Side-chain substitutions in a nanobody designed against a DUF4189 protein

The starting design was a nanobody of 122 residues that had no well-defined placement on its target, a DUF4189 domain-containing protein from Leptotrichiaceae. All structures described here, and all gains, losses and neutral effects, were computed rather than measured.

Target sequence: MMKKIIMLFIIMSFFSFSYYDYYGAIALNLNTGYSGYSYNYRNQYDAERAALRHCGRACRIIVSYKNSCAAVAWSASTGAYGWYSSRNPRNNNLGAKKYCRYRDCQVVSNVCTSW

Starting nanobody: QVQLQESGGGLVQAGDSLRLSCTTSGSIFPGMVFGWFRQAPGEEREFGASIRDDGDTDYADSVKGRFTISRDNAKNTVYLQMNSLKAEDTAVYYCAADPGGGSSFSDFAQYWGQGTQVTVSS

Folding the sequences together gives this model.
């Protein structure tokens, strides 16, 4: 009985997983609405560089996120944008469009990291 | 391109009021968010207040209740009314503008003014 309990406890200890922070970012070209993104990077700096590399020269980082999701929306008629970040991708789409504020706002990126 | 020009800074005594103005020009988008930031000597720039096109405002805790941001779209001007000024409010004040927003205001607004000095003597 006690040897089986100790064995079970040792097995559970071997399944203790290291927890990693996963970083991502979303970049946007404010003039065109083209969007680049990154996810599952080990730090914020590398995540942001990767999002900018995807997006191109004229892009700006809009949001950085960790162990979560984010979305960006953009209005072609005004150049306005909005963003929202939470672990719920549907709420992020709605929040990004809400903060973008124009009827023609469309989500251009919705991405998640692992966690 | 958006141009921002601050004015109204100066030397005042603790307890005084001061009103800053930020004249805006250029390619102003209807949904553009405006804000005021400040930077004390040797410190990082910090958020003070922001105002959206629908009138929604946000304030840093350190100024809440004492400062009021407002905008007059007919005059292309954003204001910061500063009441009950303290020595800790001494800083260069910057007007900022950004074409978007989110669940929190970003310290990396796209457009910045040159700043205006506010000095509060005790």
């Amino acid at each position: 009985m006690m040897k089986k309990i100790i064995m079970l406890f040792i097995i559970m200890s071997f399944f203790s997983f290291s927890y990693y922070d996963y970083y991502g970012a979303i970049a946007l070209n404010l003039n065109t609405g083209y969007s680049g993104y990154s996810y599952n990077y080990r730090n914020q700096y590398d995540a942001e560089r990767a999002a900018l590399r995807h997006c191109g020269r004229a892009c700006r980082i809009i949001v950085s996120y960790k162990n979560s999701c984010a979305a960006v929306a953009w209005s072609a008629s005004t150049g306005a944008y909005g963003w929202y970040s939470s672990r719920n991708p549907r709420n992020n789409n709605l929040g990004a469009k809400k903060y973008c504020r124009y009827r023609d706002c469309q989500v251009v990126s919705n991405v998640c990291t692992s966690w | 391109q958006v141009q921002l020009q601050e004015s109204g800074g100066g030397l005042v005594q603790a307890g005084d009021s001061l009103r800053l103005s930020c004249t805006t020009s250029g390619s102003i988008f209807p949904g553009m968010v405006f804000g005021w930031f400040r930077q004390a000597p040797g410190e990082e720039r910090e958020f003070g207040a922001s105002i959206r096109d629908d009138g929604d405002t946000d304030y840093a805790d350190s100024v809440k209740g004492r400062f009021t941001i407002s905008r007059d779209n007919a005059k292309n001007t954003v204001y910061l009314q500063m009441n009950s000024l303290k020595a800790e409010d001494t800083a260069v004040y910057y007007c900022a503008a950004d074409p978007g927003g989110g669940s929190s205001f970003s310290d990396f607004a796209q457009y910045w003014g040159q700043g205006t000095q506010v000095t509060v003597s005790s």

Residues are numbered sequentially along each chain, not by an antibody convention. Each trial was compared with the baseline, the best design up to that point.

The first trial combined F29S/F34L/Q110R, replacing two CDR1 phenylalanines and a CDR3 glutamine that had no assignable contacts. The variant was inferior by the score and was dropped. Its placement was also uncertain, so no structural reason could be given.

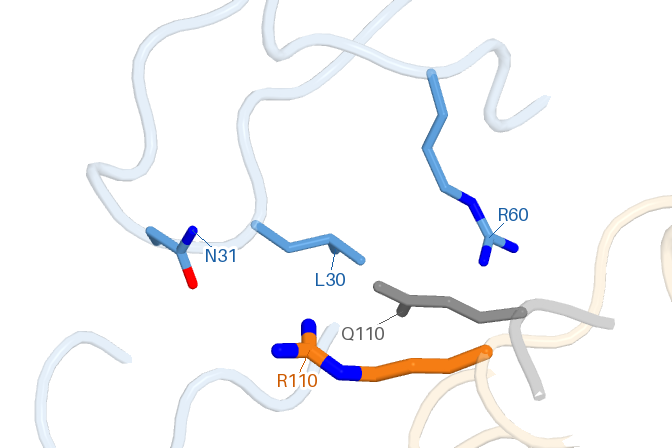
Q110R near target Leu30, Asn31 and Arg60, with the old side chain gray, the new one orange and target residues blue. In every panel, a dashed line is a polar contact in that particular model; only those that persist from model to model count as bonds in the text.

R52L/D53L/D54W exchanged three charged CDR2 residues, likewise without known partners, for hydrophobic ones. The effect was computed to be about neutral. The added nonpolar surface did not settle the nanobody on a site, and the baseline was retained.

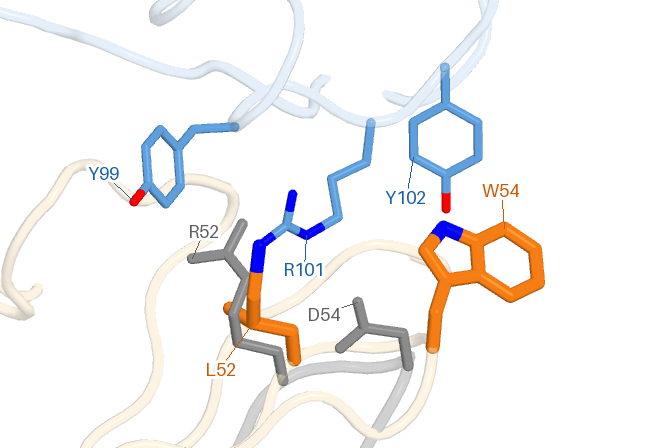
R52L and D54W with target Tyr99, Arg101 and Tyr102.

In CDR3, S103W/S104I put bulky side chains in place of two serines whose contacts were undefined. This pair was computed to be unfavorable and was discarded, again with no reliable complex to explain why.

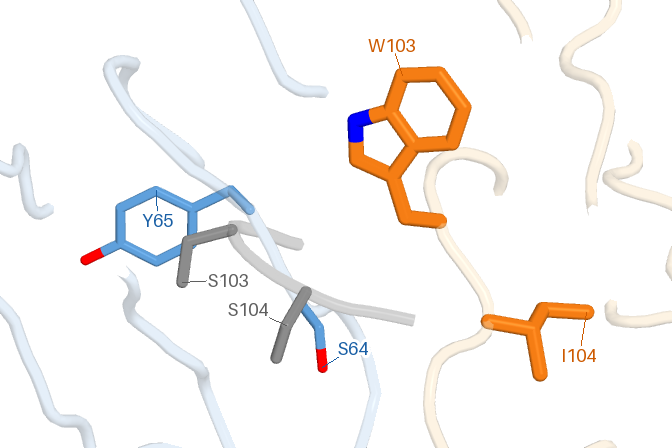
S103W/S104I near target Ser64 and Tyr65, with the old binder superimposed on the new pose.

G102S gave a small polar side chain to the preceding glycine, which had no established partner either. By the score it was inferior, and its position on the target remained unresolved. The starting design stayed as the baseline.

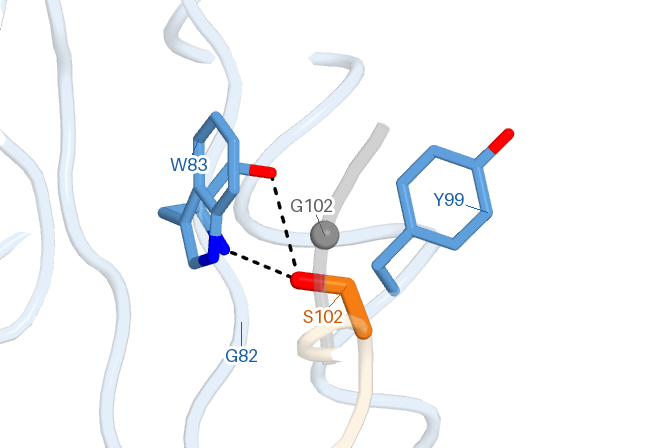
G102S beside target Gly82, Trp83 and Tyr99.

D58N/P99R neutralized a CDR2 aspartate and replaced a CDR3 proline, neither with defined contacts. The variant was superior by the score and became the baseline. The nanobody now had a definite site: its Arg99 lay against target Leu30, Gly79 and Tyr81, hydrogen-bonded to Asn31 and paired backbone to backbone with Tyr81. Binder Asn58 made no consistent contact. Proline lacks a backbone NH, so its removal may have allowed pairing with the target strand, although the two substitutions were not separated.

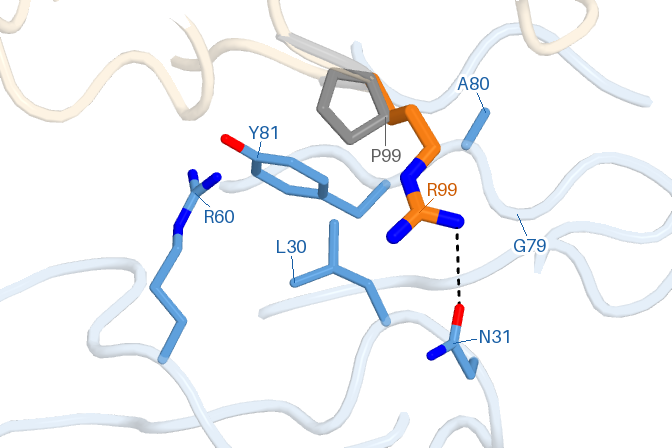
P99R among target Leu30, Asn31, Gly79 and Tyr81.

G102R placed a long, charged side chain where the binder's glycine had only grazed target Trp83 and Tyr99. It was computed to be strongly unfavorable and was rejected. The defined placement disappeared, suggesting that there was little room beside these aromatic rings or that the loop needed glycine's backbone freedom.

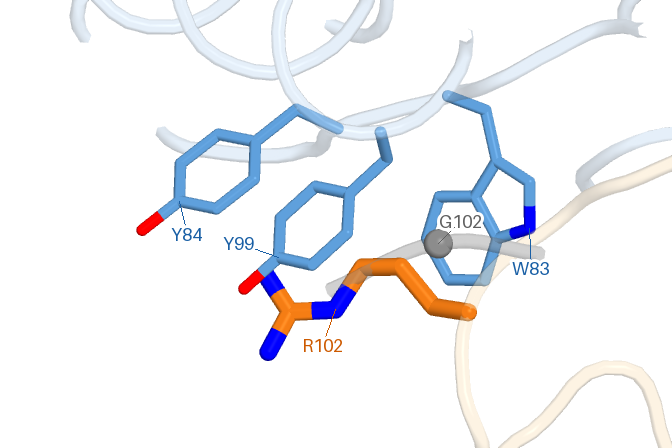
G102R with target Trp83, Tyr84 and Tyr99.

G31T/D53L altered two residues facing one target loop. The backbone of CDR1 Gly31 had hydrogen-bonded to target Arg101 and Tyr102, while CDR2 Asp53 had formed a salt bridge with the former and a hydrogen bond with the latter. The pair proved inferior by the score and was not kept. Binder Thr31 rested on target Ala80 and Tyr102, but Leu53 found no lasting partner, and binder Arg99 lost its backbone pairing. The new packing probably failed to repay the lost polar bonds.

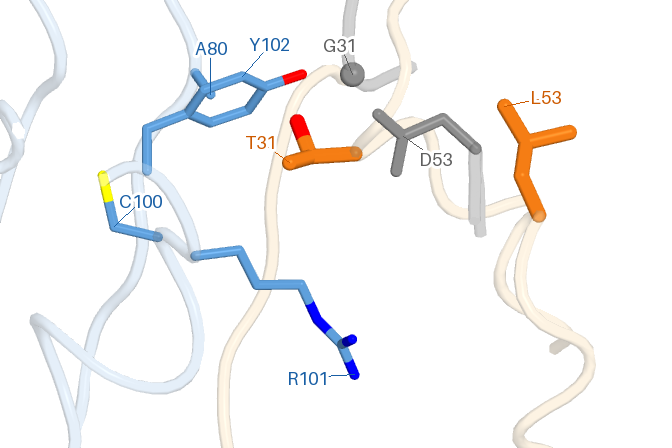
G31T/D53L near target Ala80, Arg101 and Tyr102.

G31D/Q110L changed the same glycine together with binder Gln110, which had lightly touched target Leu30 and Arg60. The score was essentially unchanged, and the baseline stood. Binder Asp31 formed a salt bridge with target Arg101, and Leu110 lay against target Tyr81. Because the nanobody sat differently, these contacts seemed to represent an alternative arrangement of similar merit.

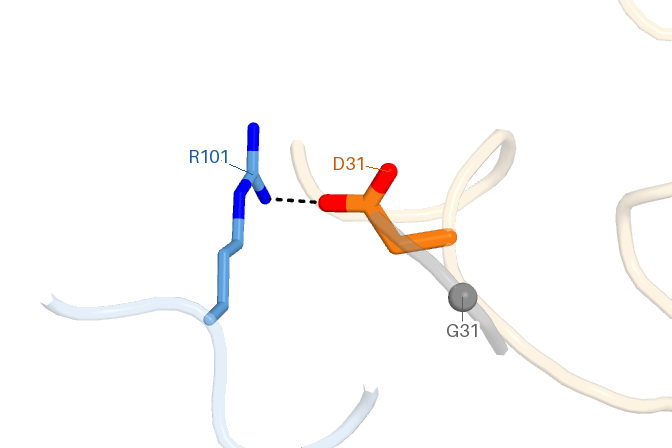
G31D and target Arg101, with the old binder superimposed on the new pose.

G100N/Q110W enlarged both Gln110 and CDR3 Gly100, which had brushed target Tyr81 and Arg101. Far inferior by the score, the variant was set aside. It could no longer be placed reliably; crowding was a plausible cause, but either substitution could have been responsible.

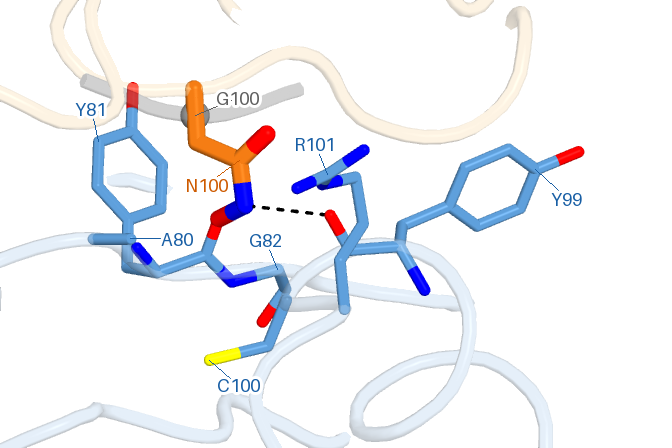
G100N among target Ala80, Tyr81, Tyr99 and Arg101.

S103P replaced a CDR3 serine that had paired with the backbone of target Trp83 and rested on Tyr84. The substitution was computed to be favorable and was carried forward. Proline packed against target Trp83, Tyr84 and Tyr99. Binder Gly101 gained backbone pairing with target Tyr81, and binder Phe108 a backbone hydrogen bond to target Arg60, although CDR2 lost some contact with target Arg101 and Tyr102. Proline's ring suits aromatic faces, and this fit, perhaps with a stiffer loop, apparently outweighed the loss of serine's backbone bond.

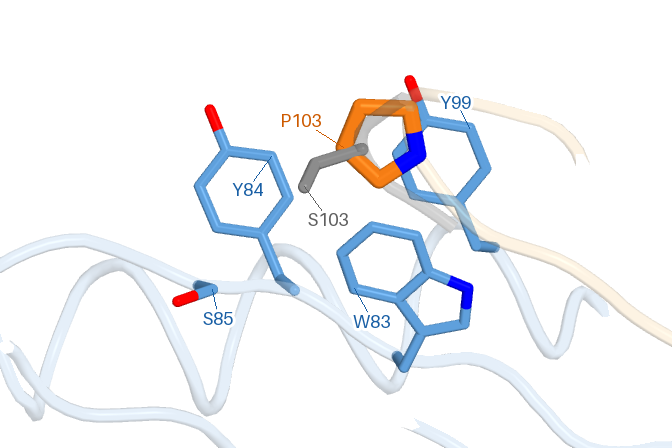
S103P with target Trp83, Tyr84 and Tyr99.

A109F added an aromatic ring to a CDR3 alanine in marginal contact with target Arg60. The result was inferior by the score, so alanine stayed. Phenylalanine engaged Arg60 no more closely, while binder Phe29 gained packing on target Thr78 and binder Pro30 lost a backbone hydrogen bond to target Tyr102. The extra bulk may have shifted the interface without finding a partner of its own.

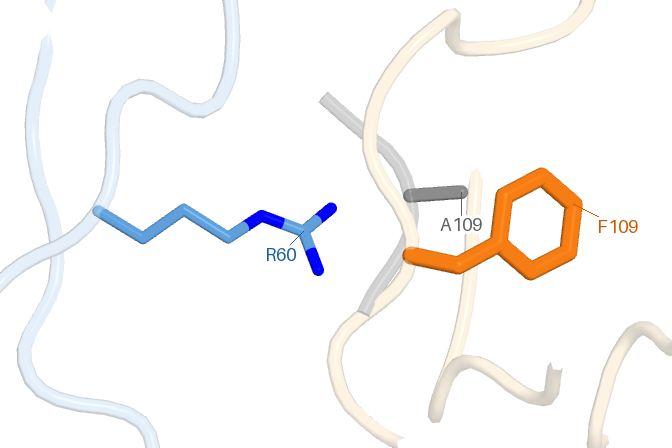
A109F beside target Arg60.

G102Y introduced tyrosine at the binder glycine that skimmed target Trp83 and Tyr99. The computed effect was strongly unfavorable, and the variant was discarded. As with arginine, no dependable placement survived. Since serine had also fared poorly, the position appeared to need glycine's small size or flexibility.

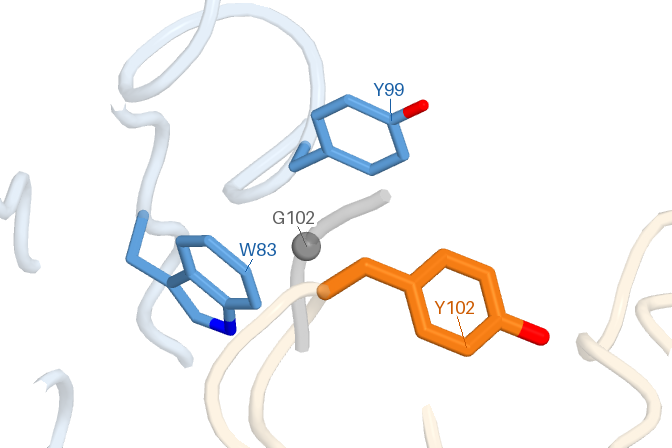
G102Y near target Trp83 and Tyr99, with the variant superimposed on the earlier design's pose.

Q110P replaced the CDR3 glutamine at the fringe of target Leu30 and Arg60. This design was superior by the score and became the baseline. Pro110 packed against Arg60, and binder Pro30, Arg52 and Arg99 gained packing on target Thr78, Arg101 and Gly79, respectively. Backbone hydrogen bonds from binder Pro30 and Phe108 were lost. Proline may have restrained the end of CDR3 in a shape that seated the loops more closely.

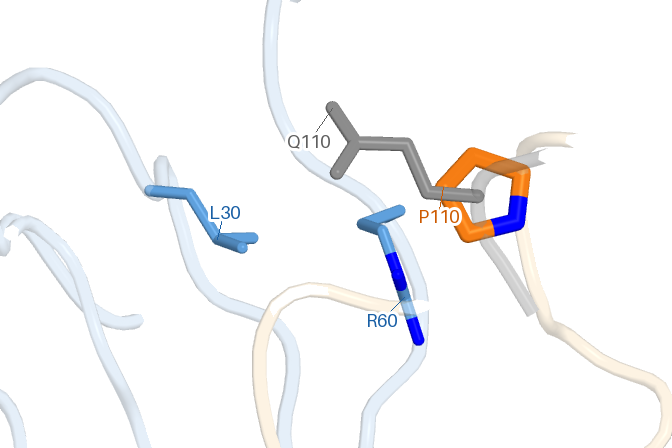
Q110P with target Leu30 and Arg60.

G31R/D107R introduced arginines at Gly31, then bonded through its backbone to target Tyr102, and at CDR3 Asp107, which had no regular partner. Together they were computed to be favorable, and both were kept. Binder Arg107 formed a salt bridge with Glu48 on a target helix. Arg31 lay against target Tyr102 and hydrogen-bonded to the backbone of Arg101, despite their like charges, while binder Pro30 and Arg52 lost their packing. Matching the charge of Glu48 plausibly helped, though its share was not isolated.

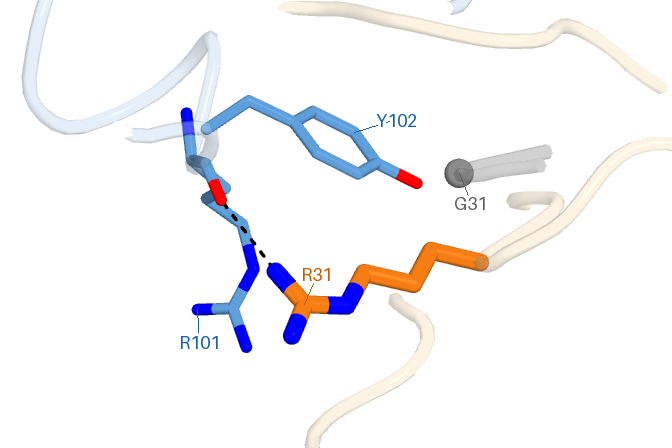
G31R beside target Arg101 and Tyr102.

A109N put a polar amide at the binder alanine that still just reached target Arg60. It was inferior by the score and was dropped. Asparagine's contact was equally slight, although binder Pro110 packed against Arg60 in this model. The contacts did not explain the decline.

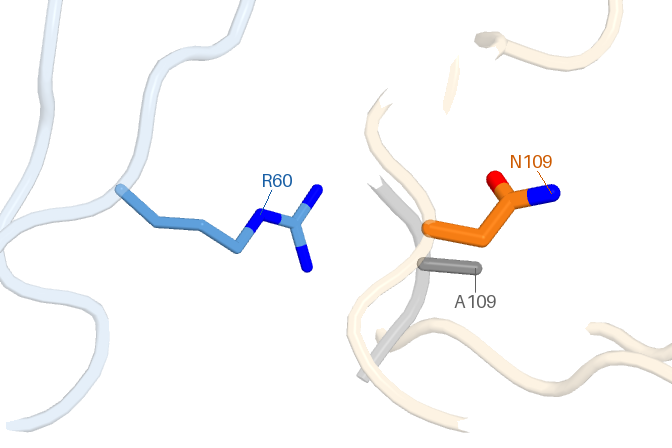
A109N near target Arg60.

G100S modified the CDR3 glycine whose backbone now hydrogen-bonded to target Tyr81. The change was computed to be unfavorable, and glycine was retained. Serine preserved that bond, so the cost may have lain in tight space or backbone geometry, consistent with the earlier variant containing Asn100.

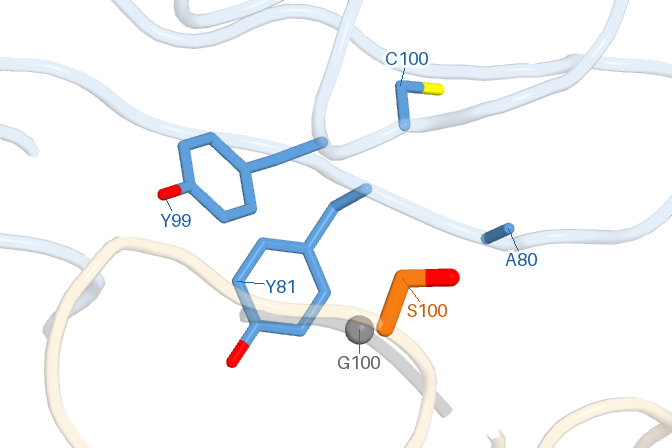
G100S among target Ala80, Tyr81, Tyr99 and Cys100.

P103G removed the binder ring lying against target Trp83, Tyr84 and Tyr99. By the score the variant was far inferior, and proline stayed. Glycine scarcely reached those residues. Binder Arg31 and Arg99 gained backbone hydrogen bonds to target Arg101, while binder Asp54 lost its salt bridge to it. The result supported the inference that proline's packing and rigidity mattered here.

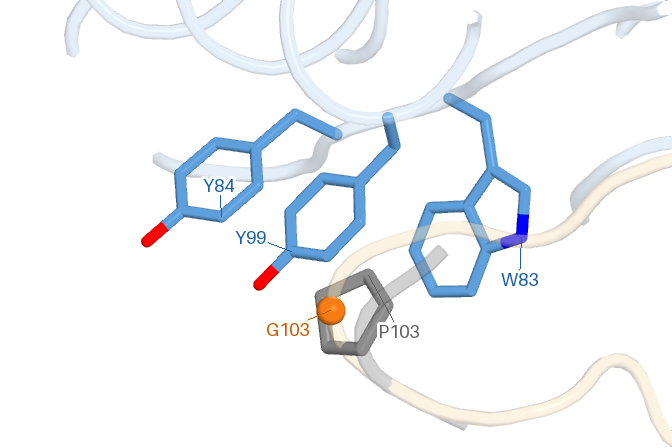
P103G with target Trp83, Tyr84 and Tyr99.

F34M/R52F/F105M changed one residue in each CDR. Neither phenylalanine had contacted the target consistently, whereas Arg52 had sat near the like charge of target Arg101. The combination was computed to be favorable and was adopted. Binder Phe52 packed against target Tyr99 and Arg101, and the methionines made no stable contact. Target Arg101 also gained contacts with binder Arg31 and Asp53 but lost its bridge to Asp54, and binder Asp56 paired with target Lys98. Exchanging repulsion for aromatic packing seemed the likeliest explanation, although the methionines could have contributed indirectly.

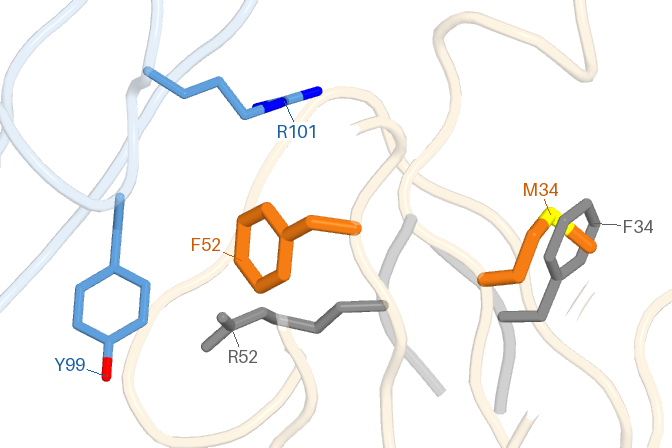
R52F and F34M with target Tyr99 and Arg101.

F52R/A109F restored arginine where Phe52 had covered target Tyr99 and Arg101, and again enlarged the alanine bordering target Arg60. The variant was markedly inferior by the score and was rejected. Arg52 once more approached the positive Arg101, and Phe109 had no persistent contact. Binder Arg31, Asp56 and Asn58 lost their bonds to target Arg101, Lys98 and Tyr99, respectively, despite some new packing elsewhere. Renewed repulsion probably contributed, but A109F had also been unfavorable alone.

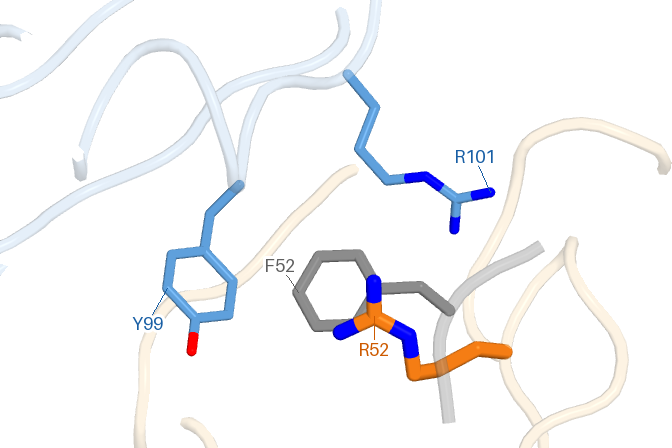
F52R beside target Tyr99 and Arg101.

The best design overall carried G31R/F34M/R52F/D58N/P99R/S103P/F105M/D107R/Q110P. It was far superior to the start by the score, and its interface was predicted with confidence.

Final nanobody: QVQLQESGGGLVQAGDSLRLSCTTSGSIFPRMVMGWFRQAPGEEREFGASIFDDGDTNYADSVKGRFTISRDNAKNTVYLQMNSLKAEDTAVYYCAADRGGGPSMSRFAPYWGQGTQVTVSS

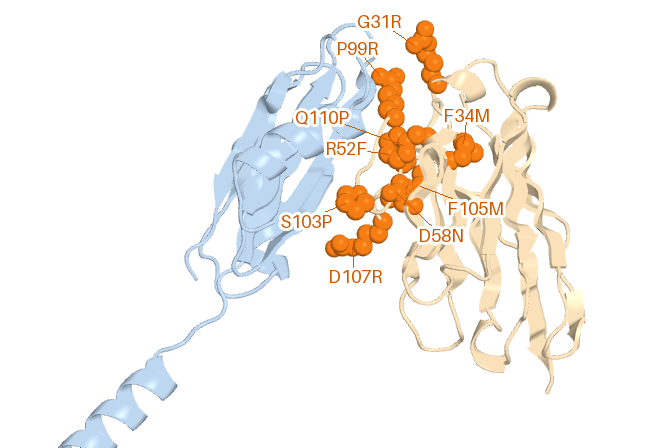
The whole final complex, with the target pale blue, the binder pale orange and side chains that differ from the start as orange spheres.

The predictions favored a binder whose CDR3 ran closely along the target strand from Gly79 to Tyr84. Binder Gly100, Gly101 and Ser104 supplied backbone hydrogen bonds to target Tyr81 and Trp83, the long side chain of Arg99 lay on target Leu30 and Gly79, and Pro103 fitted the target's aromatic cluster of Trp83, Tyr84 and Tyr99. Binder Asp98 and Phe108 held target Arg60, with the phenylalanine also resting on Ile61. Single substitutions supported proline at binder positions 103 and 110, although Pro110 was not among the final contacts and may have acted through loop shape.

Around this core, the predictions favored complementary charges, with binder Asp53 opposite target Arg101, Asp56 opposite target Lys98 and Arg107 opposite target Glu48. An aromatic ring at binder position 52 covered target Tyr99 and Arg101, which also hydrogen-bonded to binder Asn58 and the Arg31 backbone, respectively. These preferences were less certain because they rested on combined substitutions or modelled contacts alone. The predictions argued against adding side chains at binder positions 100 and 102, removing the ring at 103 or enlarging Ala109 and, more tentatively, against a positive charge at 52 or loss of the acid at 53.